User: The target is a lasso peptide biosynthesis PqqD family chaperone from Streptomyces.

Target sequence: MRFALPPHVTNTETEHGAVLLNEKTGRYWQANDAGARVLRCLLDGGTAETAAAALRPGDPKAYERALRDVRAMIDGLRDAGLVIS

Starting minibinder: MKKEDIKQAEVVIVKNKNGKLLPIYSVTYEKDGEEYLAAFFIDDEGKLKASPTLKVKDNIGLYEIDPEEFEEPSEEDKKIFKYAIELIQ

Advisor: Every effect described rests on how a structure prediction model rates the interface, so structures and outcomes alike are computed, not measured.

User: What does Q8M do? Binder Q8, in the first strand, rests against target H16.

Advisor: Predicted affinity is essentially unchanged, and the starting design stays. M8 also lies against target H16, suggesting that either side chain can supply this contact.

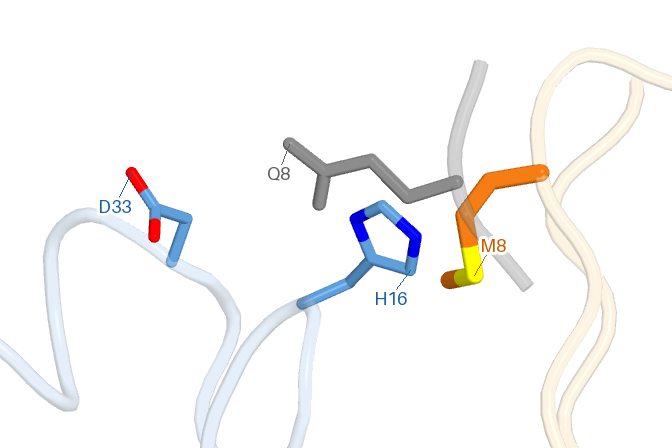
Q8M beside target H16 and D33, with the old side chain gray, the new one orange and target residues blue. In every panel, a dashed line is a polar contact in that particular model; the description keeps to bonds found in a majority of the models.

User: And A38S, in the third strand, where alanine only grazes target Q30?

Advisor: It is predicted to be neutral and is not kept. Serine likewise just brushes target Q30, so its hydroxyl appears to add little.

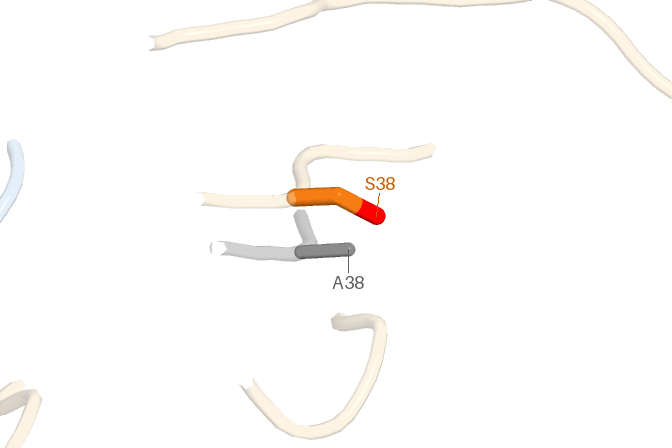
A38S, with no target residue near enough to draw.

User: What about I60K, E64Y and I65S together? Binder loop residue I60 contacts target A34, L55, A66, D69 and M73. In the fifth strand, E64 forms a salt bridge with target R27 and touches W29, while I65 pairs backbones with target Y28 and leans on Y28 and Q30.

Advisor: Predicted affinity decreases, and the model cannot place this binder reliably. A charge in a mostly hydrophobic patch, a lost salt bridge or reduced packing could each contribute.

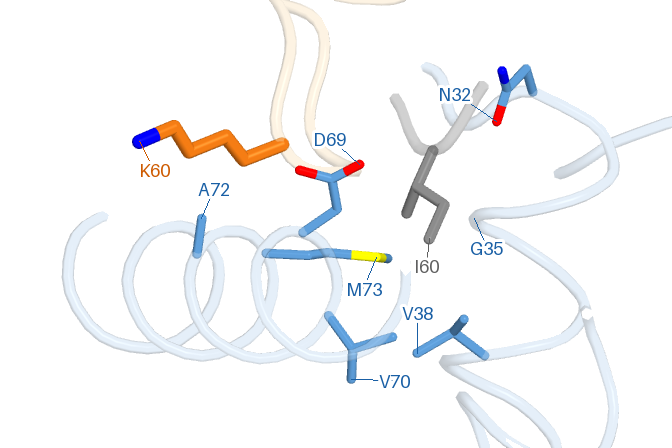
I60K laid onto the earlier design's pose, with target N32, G35, V38, D69, V70, A72 and M73.

User: How do L37A and A39S fare? Both third-strand residues only skim target Q30.

Advisor: The complex is predicted to be about as stable, so the starting design remains. Binder S39 hydrogen-bonds to target Q30, but A37 has no lasting contact and binder E10 loses its bond to the target's H16 backbone. These changes may cancel.

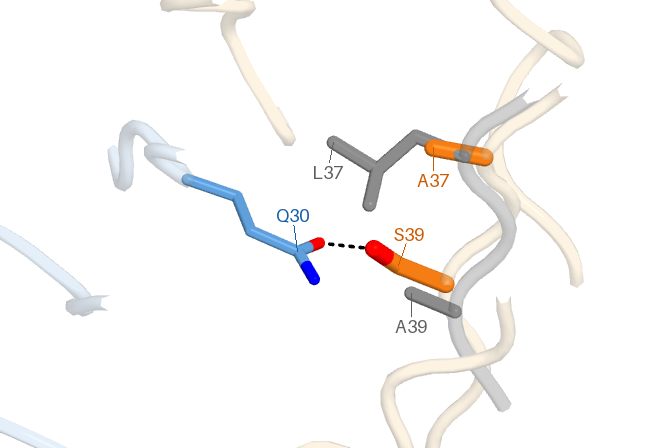
A39S and L37A with target Q30.

User: What happens with F41H, at a third-strand position with no persistent target contact?

Advisor: Predicted affinity increases, making this the best design so far. H41 has no persistent contact either, so the effect is probably indirect. Binder K15 gains a salt bridge with target E23 and binder I24 meets target Y28, while binder V14 leaves target V19.

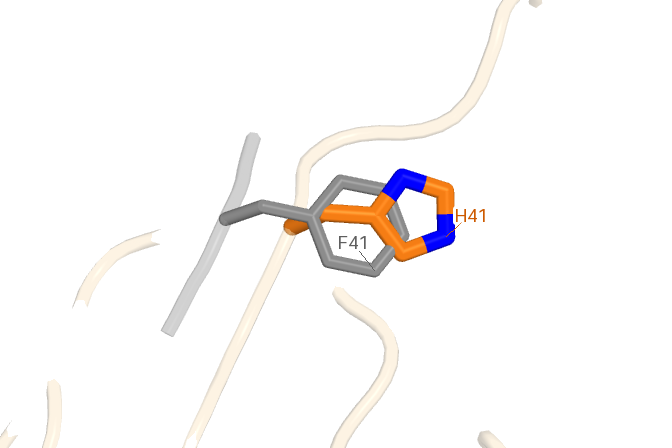
F41H, with no target residue close enough to show.

User: What if Q8V, S26D and E64N are added? Q8 touches target H16, second-strand S26 hydrogen-bonds to target Q30, and E64 engages target R27 and W29.

Advisor: They are predicted to destabilize the complex greatly, and no trustworthy pose emerges. Neutral asparagine cannot preserve the salt bridge to target R27, and aspartate may suit Q30 poorly, but neither explanation is isolated.

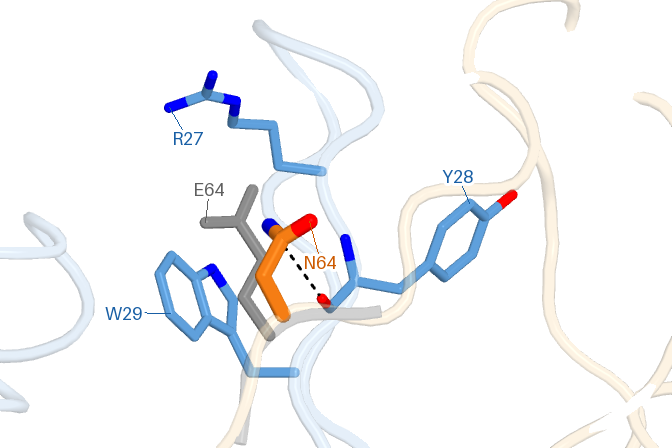
E64N with target R27, Y28 and W29.

User: And E10T, I60Y and Y63S? First-strand E10 hydrogen-bonds to target T14 and the E15 and H16 backbone. I60 contacts target A34, V38, L55, D69 and M73, and fifth-strand Y63 pairs backbones with target Q30.

Advisor: Predicted affinity decreases relative to the F41H design. Binder T10 touches target H16 without those hydrogen bonds, and binder S63 keeps its backbone pairing. Binder Y60 covers more surface and bonds to target N32, while binder G61 loses its bonds there. The extra packing may not repay the lost polar contacts or the missing ring at 63.

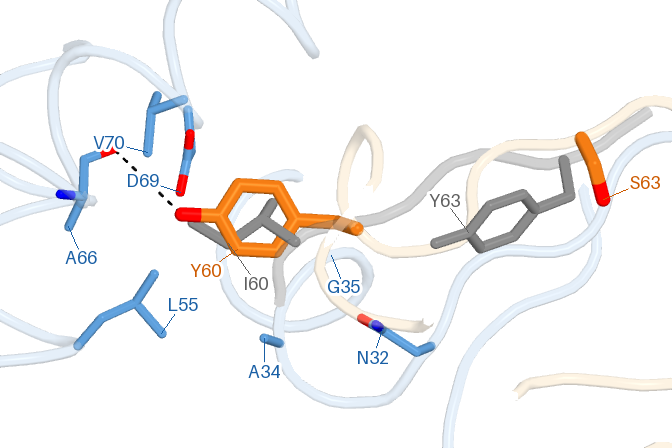
I60Y and Y63S with target N32, A34, G35, L55, A66, D69 and V70.

User: What does N59D do? This loop asparagine has a backbone hydrogen bond to target N32.

Advisor: Predicted affinity increases sharply, and N59D joins F41H in the best design so far. D59 keeps that bond and adds a salt bridge with target R56, so placing a negative charge near the arginine probably explains much of the gain. Binder D66 also forms a salt bridge with target R27, and binder L62 reaches target A31.

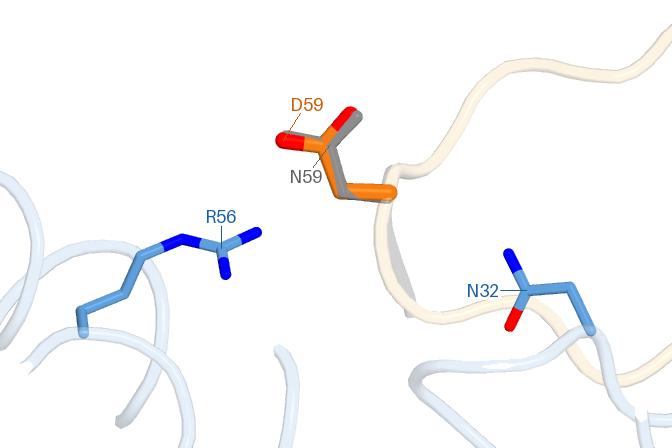
N59D with target N32 and R56.

User: How about V12I with P73A? First-strand V12 sits against target T14 and V19, while binder P73, in a loop, has no regular target contact.

Advisor: The pair is predicted to stabilize the complex, and both are carried forward. Binder I12 retains valine's contacts and extends to target Y28, plausibly because its extra carbon fills a gap. Binder A73 makes no regular contact, though it could contribute indirectly.

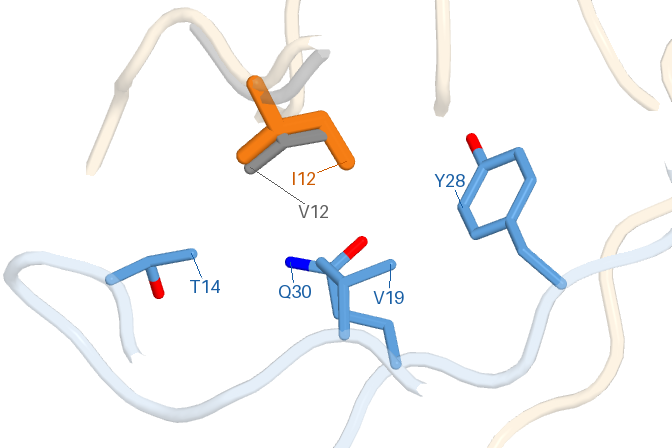
V12I with target T14, V19, Y28 and Q30.

User: What follows from I12V, T28V and L54H? I12 touches target T14, V19 and Y28. Binder T28, in the second strand, and L54, in a loop, lack consistent target contacts.

Advisor: Predicted affinity decreases steeply. Binder V12 falls short of target Y28, and the other new residues remain unengaged. Binder K17 also loses target T25, and binder D66 loses target R27. The drop exceeds the earlier gain with isoleucine, hinting that T28V or L54H also matters.

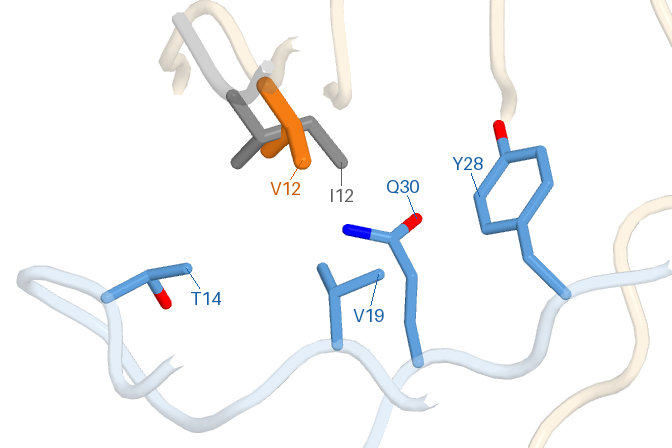
I12V with target T14, V19, Y28 and Q30.

User: And Q8Y, Y63M and E64I? Q8 lies against target H16, Y63 pairs with the target's Q30 backbone, and E64 contacts target R27 and W29.

Advisor: This design is predicted to destabilize the complex strongly. Those contacts survive except for the salt bridge to target R27, which isoleucine cannot form. Binder E10 also loses contacts with target E15 and H16, and binder I12 loses target Y28. The missing charge is a likely contributor, although the substitutions cannot be separated.

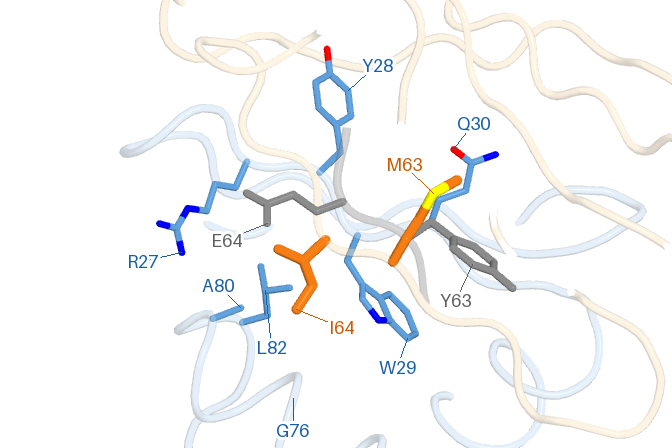
E64I and Y63M with target R27, Y28, W29, Q30, G76, A80 and L82.

User: What about L62K with F70L? Fifth-strand L62 nestles against target W29, A31 and L77, and loop residue F70 brushes target Y28.

Advisor: Predicted affinity decreases. Binder K62 keeps target W29 and A31 but loses L77, and binder L70 has no lasting contact. Lysine's charged tip probably suits this hydrophobic patch poorly, though F70L may share the cost.

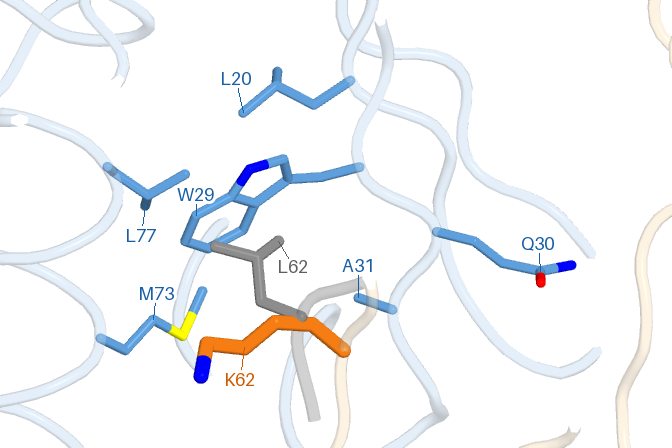
L62K with target L20, W29, Q30, A31, M73 and L77.

User: What does I60V do alone? I60 now contacts target A34, V38, L55, D69, V70 and M73.

Advisor: It brings a large decrease in predicted affinity. Valine retains only target V38, D69 and M73, and binder K15 loses its salt bridge with target E23. With the rest of the binder as it stands, the shorter side chain seems to underfill the patch.

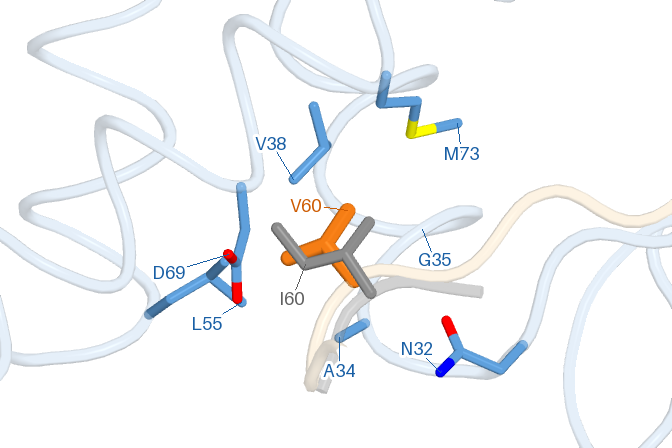
I60V with target N32, A34, G35, V38, L55, D69 and M73.

User: And K49L, at a fourth-strand position without a sustained target contact?

Advisor: Predicted affinity holds about level, and the substitution is left out. Leucine does not engage the target either, which probably explains the indifference.

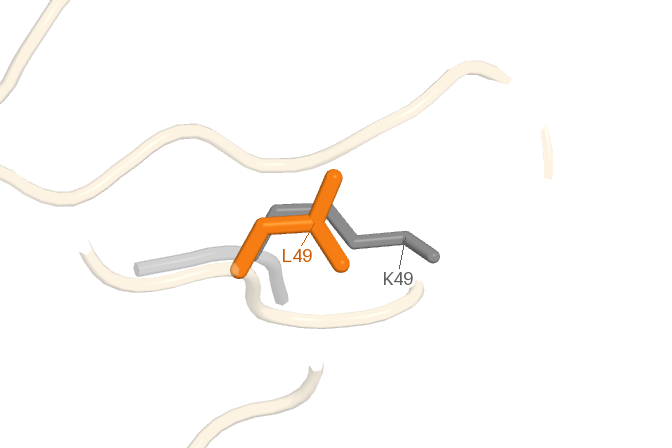
K49L, with no target residue within drawing range.

User: How do the loop substitutions G61A and P67L fare? G61 hydrogen-bonds through its backbone to target N32, and P67 rests on target Y28.

Advisor: Together they are predicted to destabilize the complex. Both positions keep their contacts, but binder I60 trades target V70 and M73 for A66, and binder D58 approaches the similarly negative target D69. The added methyl at 61 may shift the loop, although losing proline could also matter.

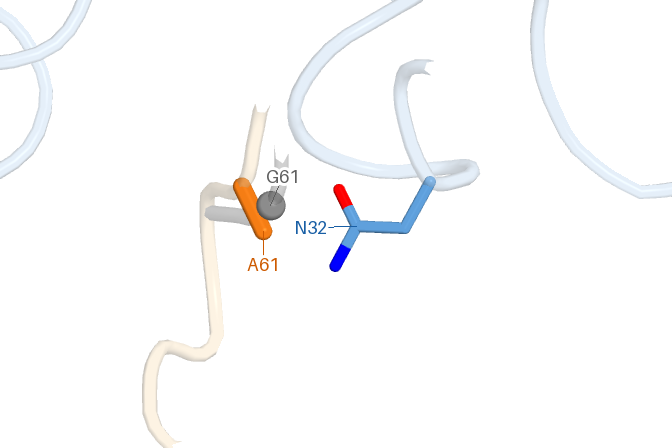
G61A with target N32.

User: What about E10L and L37Y? E10 hydrogen-bonds to target T14 and the E15 backbone and touches H16, while lying near E15's negative charge. L37 now leans on target Q30.

Advisor: Predicted affinity decreases greatly. Binder Y37 still meets target Q30, but binder L10 only grazes target T14, and the salt bridge from binder K15 to target E23 disappears. Leucine's side chain cannot hydrogen-bond, which may cost more than relieving the repulsion gains. The share due to L37Y is unknown.

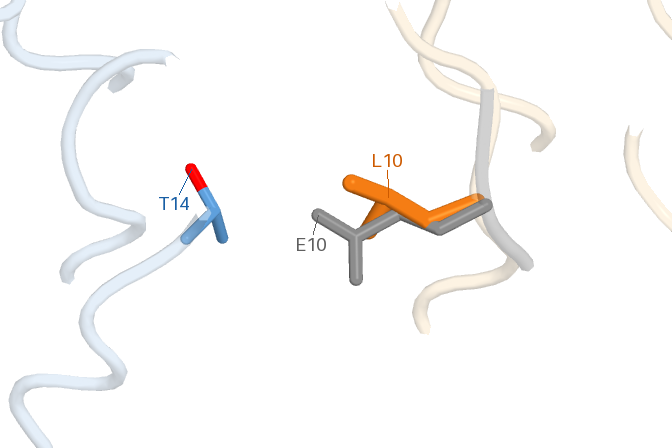
E10L with target T14, the old binder laid onto the new pose.

User: And E10D, Y63F and E64V? The original residues contact target T14, E15 and H16; target Q30; and target R27 and W29, respectively.

Advisor: The combination is predicted to destabilize the complex severely, leaving the binder's placement uncertain. Aspartate may be too short for glutamate's hydrogen bonds, valine cannot form a salt bridge, and phenylalanine lacks tyrosine's hydroxyl. Any of these could contribute.

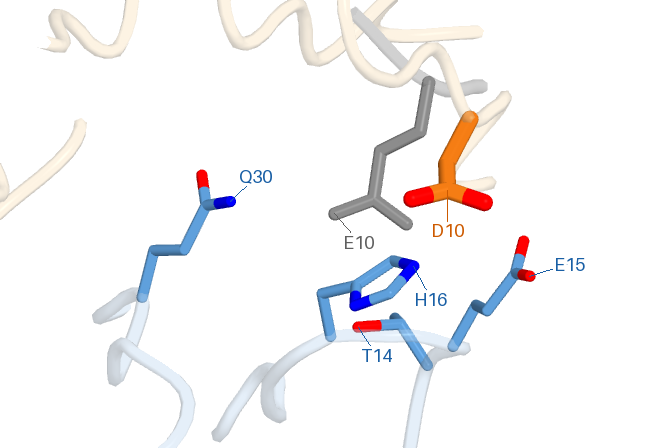
E10D with target T14, E15, H16 and Q30.

User: What happens with V11I, V56I and I60V? Binder V11, in the first strand, and V56, in a loop, have no stable target contacts. I60 touches target A34, V38, L55, D69, V70 and M73.

Advisor: Predicted affinity increases, and all three enter the best design so far. V60 touches only target D69 and M73, and neither new isoleucine engages the target, so the contacts do not explain the gain. Since I60V alone is strongly unfavorable, one or both companions apparently compensate, perhaps through packing within the binder.

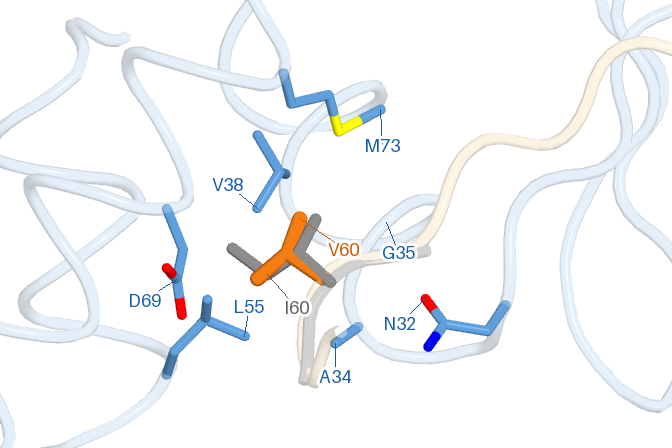
I60V with target N32, A34, G35, V38, L55, D69 and M73.

User: What does Y63S do on its own? Y63 meets the target through backbone pairing with Q30.

Advisor: Predicted affinity decreases sharply, so tyrosine stays. Serine preserves the pairing, but contacts shift elsewhere: binder I12, K15 and K17 lose target Y28, E23 and T25, respectively, while binder L37 and I65 settle against target Q30. The ring may help maintain the shape of the binding face.

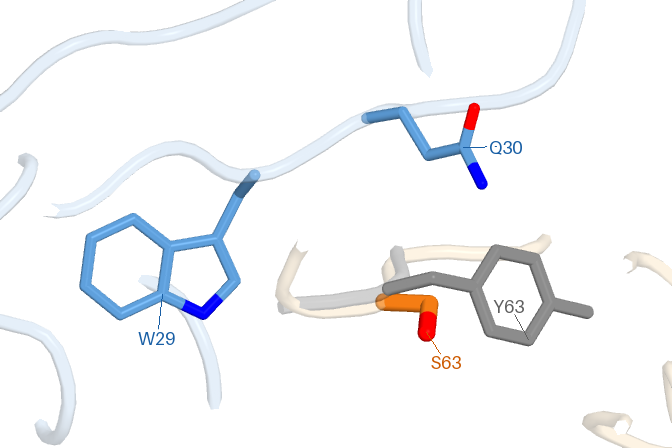
Y63S with target W29 and Q30.

User: Which design is best overall?

Advisor: The one carrying V11I, V12I, F41H, V56I, N59D, I60V and P73A, with a predicted affinity far above that of the starting design.

Final sequence: MKKEDIKQAEIIIVKNKNGKLLPIYSVTYEKDGEEYLAAFHIDDEGKLKASPTLKIKDDVGLYEIDPEEFEEASEEDKKIFKYAIELIQ

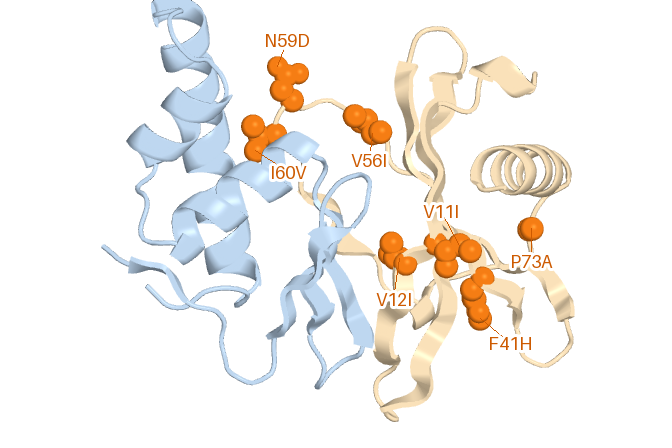
The final complex, with the target pale blue, the binder pale orange and side chains that differ from the start as orange spheres.

User: What does this target want from a binder?

Advisor: The predictions favor a binder strand whose positions 63 and 65 pair backbones with target Q30 and Y28, preceded by glycine at 61 against target N32. Around it, they favor aspartate at 59 for target R56, glutamate at 64 for target R27, and leucine at 62 for the hydrophobic target W29, A31, M73 and L77. Binder position 60 does best with a branched hydrophobic residue, valine being favored only alongside V11I and V56I.

In the first strand, the predictions favor glutamate at 10 for hydrogen bonds to target T14 and the E15 backbone, isoleucine at 12 to reach target Y28, and lysine at 15 opposite target E23. Histidine at 41 and tyrosine at 63 are also preferred, apparently for indirect reasons.

They disfavor shrinking binder Y63 to serine or shortening I60 alone. Designs that replace the glutamates at 10 or 64, or put lysine at 60 or 62, also lose predicted affinity, though that evidence comes entirely from combined substitutions.